The target was a bacterial WYL domain-containing protein.

Target sequence: MNQIIVDAINNKKMIEFKYNGGVRIVEPHCYGISTAGNESLRAYQVDGYSSSDPKDMKLFTLSKASDISLLEKHFDGPRPEYVRGDSAMSHIYCEL

Starting antibody Fv, numbered sequentially along each chain: VH: EVTLKESGPALVKPTQTLTLTCTFSGFSLSTRGMAVGWIRQPPGKALEWLANIYFNDRKFYNPSLKNRLTISKDTSKNQVVLTMTNMDPVDTATYYCARDLGEMIDVWGQGTMVTVSS VL: DIQMTQSPSSLSASVGDRVTITCLASEDILDFLAWYQQKPGKAPKLLIYAASNLQSGVPSRFSGSGSGTDYTLTISSLQPEDFATYYCQQKFIYRGTFGGGTKVEIK

All structures and effects on binding described here were computed predictions, not measurements.

## Variant 1: VL 93

The change was I to P at VL position 93, where the CDR-L3 isoleucine lay against target D56. The predicted outcome was a loss of binding, so the starting design remained the baseline. No reliable pose emerged; proline may have distorted the loop.

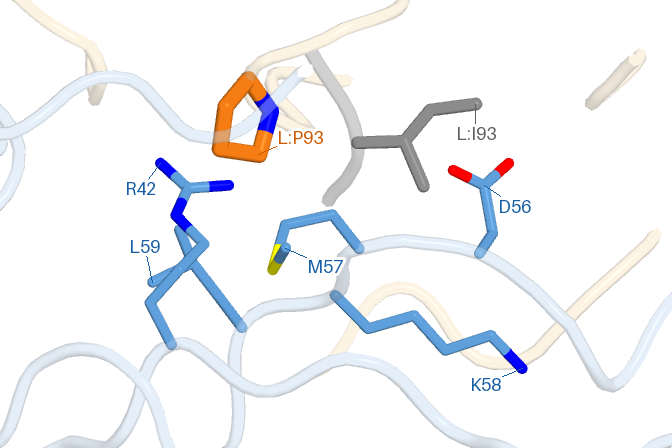
I to P at VL 93, overlaid on the baseline pose, with the old side chain gray, the new one orange and target residues including D56 and K58 blue. Here and below, any dashes link polar atoms that lie close in one sampled model; the description keeps to bonds found in a majority of the models.

## Variant 2: VH 58

R to K at VH position 58 replaced a CDR-H2 arginine that hydrogen-bonded to the target backbone at P80 and Y82 and touched P80 and V83. Predicted affinity rose, making this the baseline. Lysine kept the P80 bond and V83 contact, while VL Y49 gained contact with target T35. The smaller charged group perhaps fitted this loop more easily.

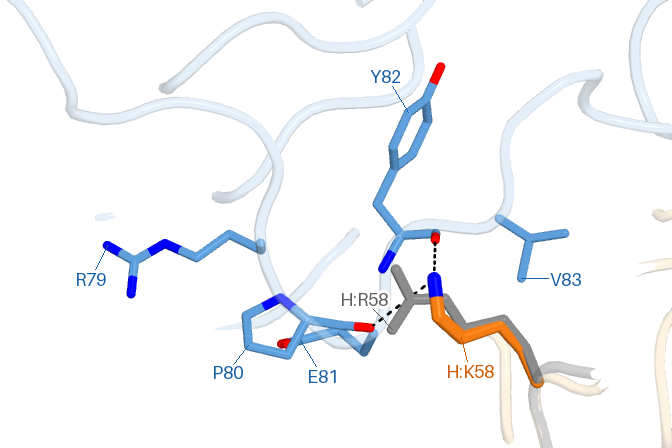
R to K at VH 58, beside target P80, Y82 and V83.

## Variant 3: VH 54

Y to T at VH position 54 removed a ring resting on target V83. This was predicted to be a far weaker binder than the baseline. Its placement was uncertain, but threonine was probably too short to cover the valine.

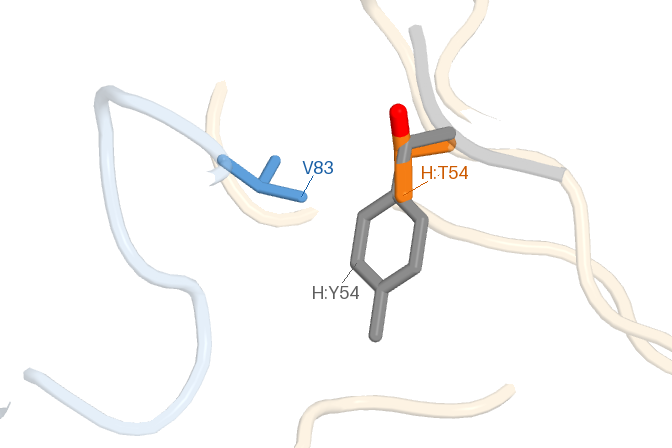
Y to T at VH 54, overlaid on the baseline pose beside target V83.

## Variant 4: VL 94

Y to H at VL position 94 altered a tyrosine that contacted target R42, M57 and V83 and hydrogen-bonded to the V83 backbone. Modelled binding was far weaker than the baseline's, with no dependable pose. The smaller, more polar ring likely could not supply both the packing and the bond.

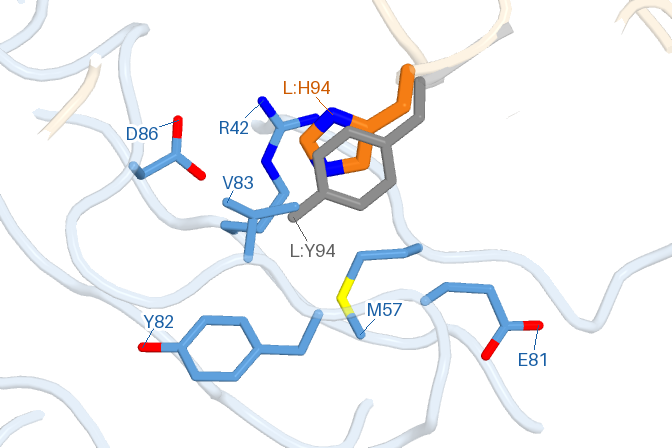
Y to H at VL 94, among target R42, M57 and V83.

## Variant 5: VL 91

K to W at VL position 91 replaced a lysine that only grazed target L59. Next to the baseline, this variant was expected to bind far worse. The contacts did not explain why, though tryptophan may have crowded the antibody's own loops.

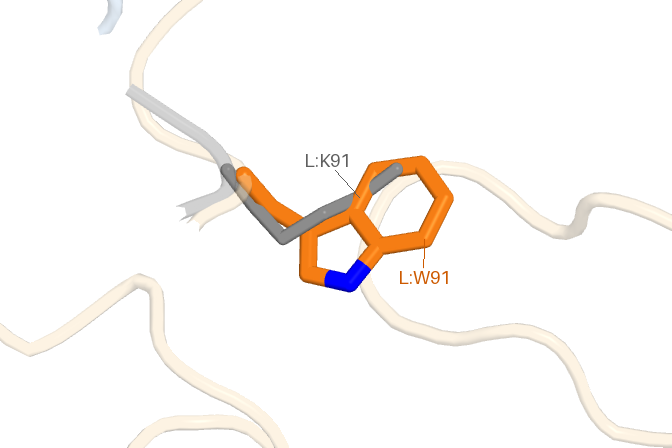
K to W at VL 91, with no target residue near enough to show.

## Variant 6: VH 55 and 102, VL 30

This variant combined F to L at VH position 55, G to P at VH position 102 and L to F at VL position 30. The old residues respectively touched target R84, made a backbone hydrogen bond to target S87, and leaned on target Y19 and F60. The computed outcome was a large loss of binding. The pose was unresolved, and no single change could be blamed.

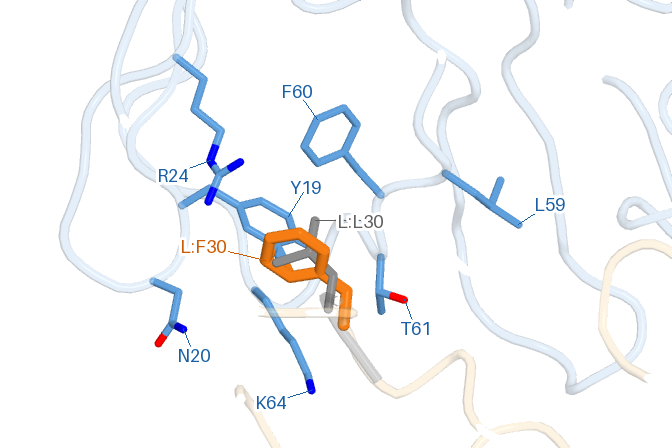
L to F at VL 30, near target Y19 and F60.

## Variant 7: VH 32 and 60, VL 94

R to T at VH position 32 accompanied F to Y at VH position 60 and Y to R at VL position 94. The old arginine touched target G85 and paired with target E95, close to the target's similarly charged R84. The phenylalanine covered target E81 and V83, and the tyrosine spanned target R42, M57 and V83. Predicted affinity fell sharply, leaving no trustworthy pose. Given variant 4, losing VL Y94 was a plausible but unproven cause.

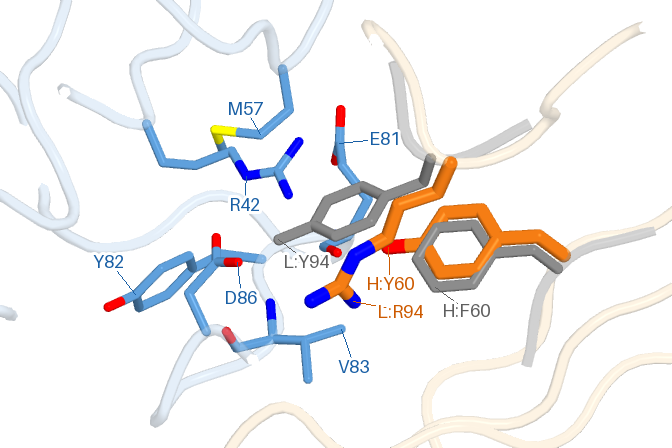
Y to R at VL 94 and F to Y at VH 60, overlaid on the baseline pose near target R42, E81 and V83.

## Variant 8: VL 27

E to S at VL position 27 removed a glutamate that hydrogen-bonded to target S52 and formed a salt bridge with target K58. The prediction was a weaker binder than the baseline. Serine merely brushed target P54, apparently lacking the reach and charge for the old contacts.

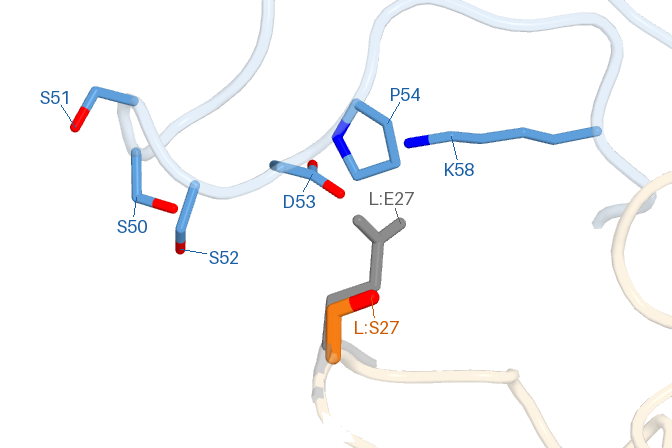
E to S at VL 27, near target S52, P54 and K58.

## Variant 9: VL 27

E to M at VL position 27 replaced the same partner of target S52 and K58. With methionine in place, computed binding was weaker than the baseline's. It settled against target P54, but length and nonpolar contact seemingly could not substitute for the carboxylate.

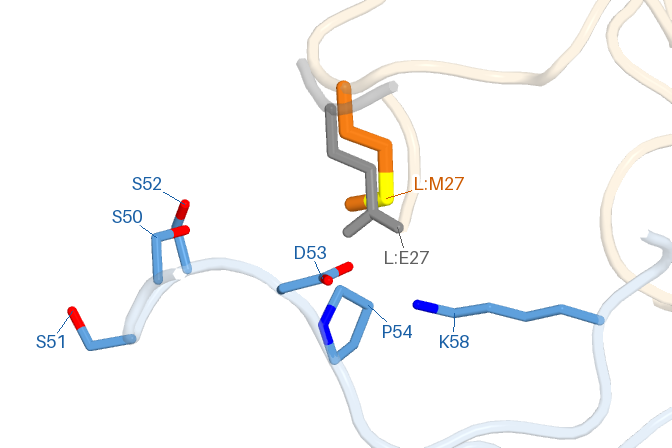
E to M at VL 27, near target S52, P54 and K58.

## Variant 10: VH 100

D to R at VH position 100 reversed the charge of a CDR-H3 residue in marginal contact with target S87. The variant was predicted to bind far worse than the baseline. With no credible pose, the cause remained unclear; aspartate may have supported the loop's shape.

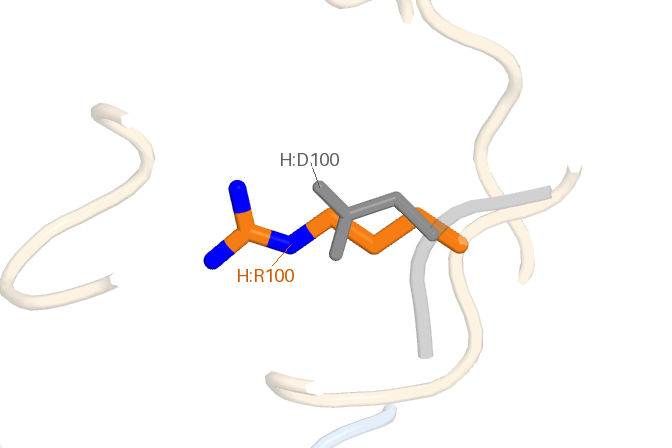
D to R at VH 100, overlaid on the baseline pose, with no target residue near enough to show.

## Variant 11: VH 101

L to P at VH position 101 replaced a leucine that skimmed target S87 and A88. The modelled outcome was a large loss of binding, without a settled pose. Such light contacts hardly accounted for it, so proline perhaps bent CDR-H3 out of shape.

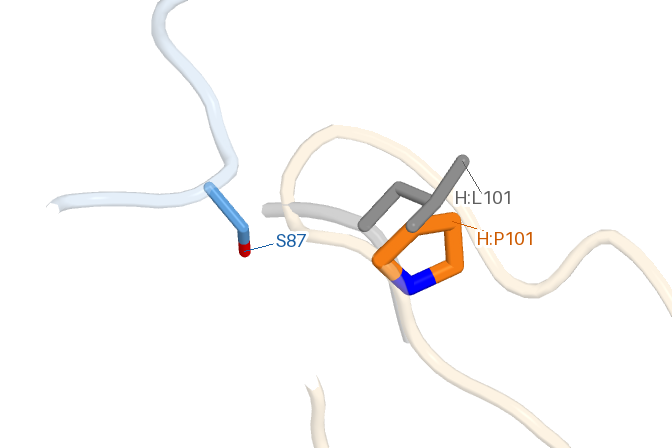
L to P at VH 101, beside target S87.

## Variant 12: VH 58

K to L at VH position 58 exchanged the lysine that bonded to the target's P80 backbone and touched V83. Computed affinity dropped steeply, and the pose became uncertain. Unlike arginine and lysine, leucine has no side-chain hydrogen-bond donor or positive charge, which probably mattered here.

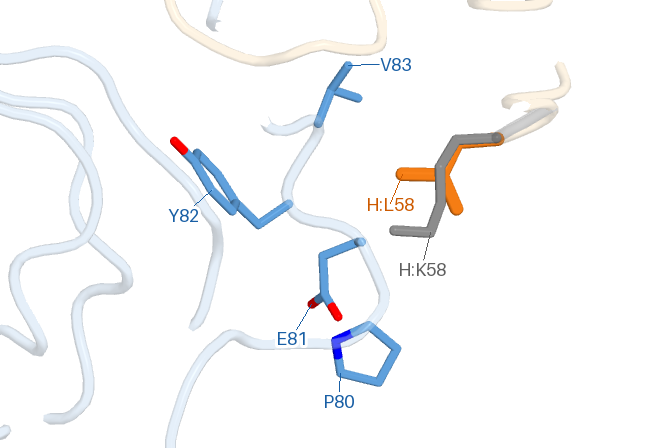
K to L at VH 58, beside target P80 and V83.

## Variant 13: VH 60

F to I at VH position 60 removed the ring lying over target E81 and V83. This was predicted to be a far stronger binder, and it became the baseline. Isoleucine kept only the V83 contact. VH F55 gained contact with target G85, and VH N56 bonded to the target's R84 backbone, while VH G102 lost its bond to target S87 and VL N53 left target A36. The compact side chain may have let CDR-H2 seat better.

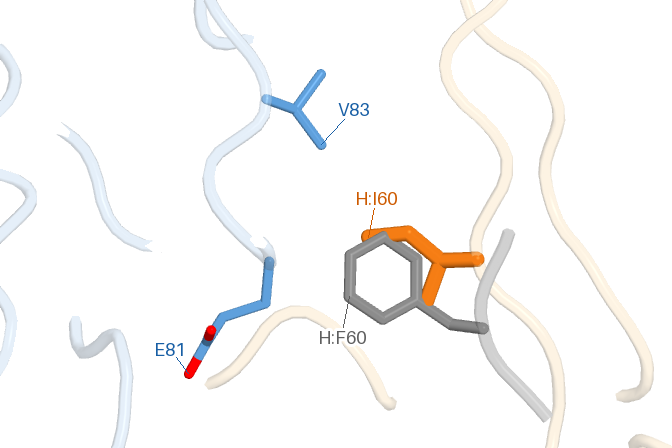
F to I at VH 60, beside target E81 and V83.

## Variant 14: VH 102 and 103, VL 93

G to T at VH position 102 came with E to S at VH position 103 and I to K at VL position 93. The glycine scarcely reached target S87 and A88. The glutamate bonded to the target backbone at T35 and A36 and touched A88, and the isoleucine met target D56 and K58. Predicted binding was far weaker than the baseline's, with no convincing pose. Losing the glutamate's bonds may have contributed, but the effects could not be separated.

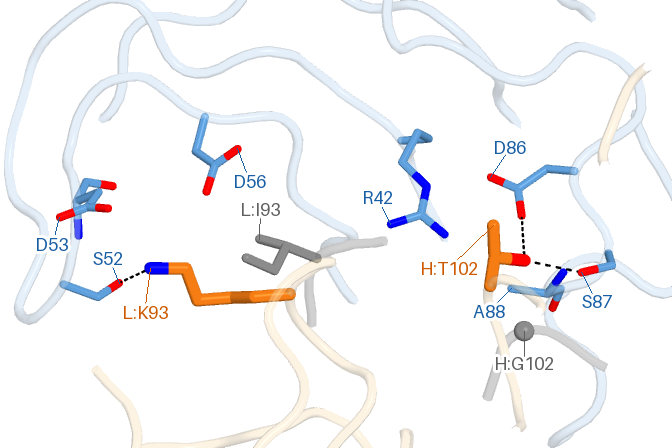
I to K at VL 93 and G to T at VH 102, with target D56, S87 and A88.

## Variant 15: VH 32, VL 30 and 32

R to P at VH position 32 joined L to G at VL position 30 and F to L at VL position 32. The arginine paired with target E95 near target R84, the leucine touched target Y19 and F60, and the phenylalanine touched target L59 and F60. The variant was predicted to bind better than the baseline and replaced it.

VH P32 made no consistent target contact, the VL G30 backbone bonded to target T61, and VL L32 retained target L59. VH E103 added a bond to target S34, and VL D28 packed against target N20. Relief of repulsion from target R84 or a reseated CDR-L1 might have helped, though no change was isolated.

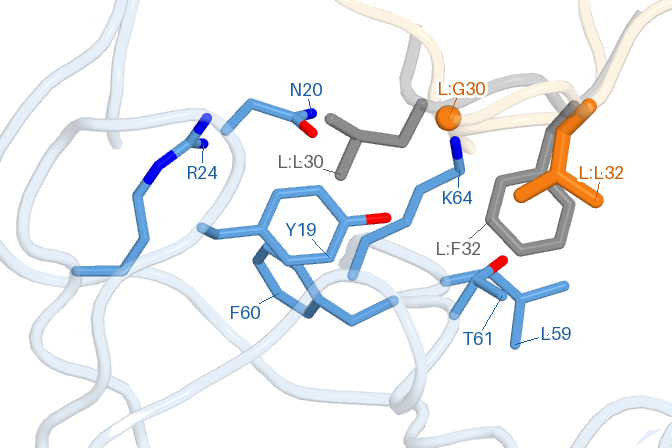
L to G at VL 30 and F to L at VL 32, near target L59, F60 and T61.

## Variant 16: VL 92

F to D at VL position 92 replaced a phenylalanine that covered target K58, L59 and F60 and shared a backbone hydrogen bond with L59. The predicted outcome was a loss of binding. Aspartate kept that bond and the K58 contact, adding a salt bridge to target K58 and a backbone bond to target R42. VL D28 also paired with target R24, and VL Y94 bonded to target D86. These polar gains apparently did not repay the lost hydrophobic packing.

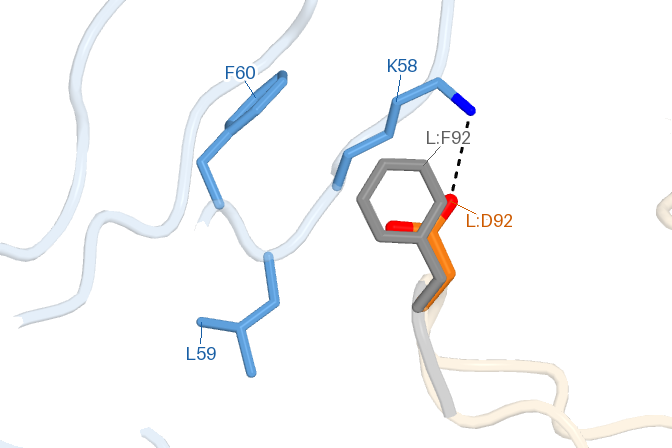
F to D at VL 92, beside target K58, L59 and F60.

## What the predictions favored

Variant 15 was best overall, with far stronger predicted binding than the start. In VH it carried R to P at position 32, R to K at 58 and F to I at 60; in VL, L to G at 30 and F to L at 32.

Final sequence: VH: EVTLKESGPALVKPTQTLTLTCTFSGFSLSTPGMAVGWIRQPPGKALEWLANIYFNDKKIYNPSLKNRLTISKDTSKNQVVLTMTNMDPVDTATYYCARDLGEMIDVWGQGTMVTVSS VL: DIQMTQSPSSLSASVGDRVTITCLASEDIGDLLAWYQQKPGKAPKLLIYAASNLQSGVPSRFSGSGSGTDYTLTISSLQPEDFATYYCQQKFIYRGTFGGGTKVEIK

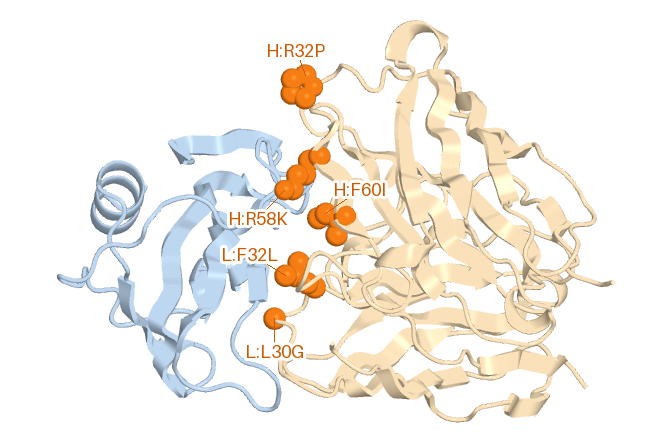
The final complex, with the target pale blue, the binder pale orange and side chains differing from the start as orange spheres.

The predictions favored enclosing target V83 with tyrosines at VH 54 and VL 94, a compact hydrophobic residue at VH 60, and lysine at VH 58 bonding to the nearby backbone. Around target K58 to F60, they favored an aromatic ring at VL 92 and glutamate at VL 27. VH E103 bonding to target S34 through A36, and salt bridges from VL D31 and R95 to target K64 and D56, also featured, though none was tested alone. The smaller residues at VH 32, VL 30 and VL 32 were supported only as a set.

They disfavored shrinking either tyrosine, removing the donor at VH 58 or the charge at VL 27, and trading hydrophobic cover for polar bonds at VL 92. They also argued against proline at VL 93 or VH 101, tryptophan at VL 91 and charge reversal at VH 100, even where the original residue hardly met the target.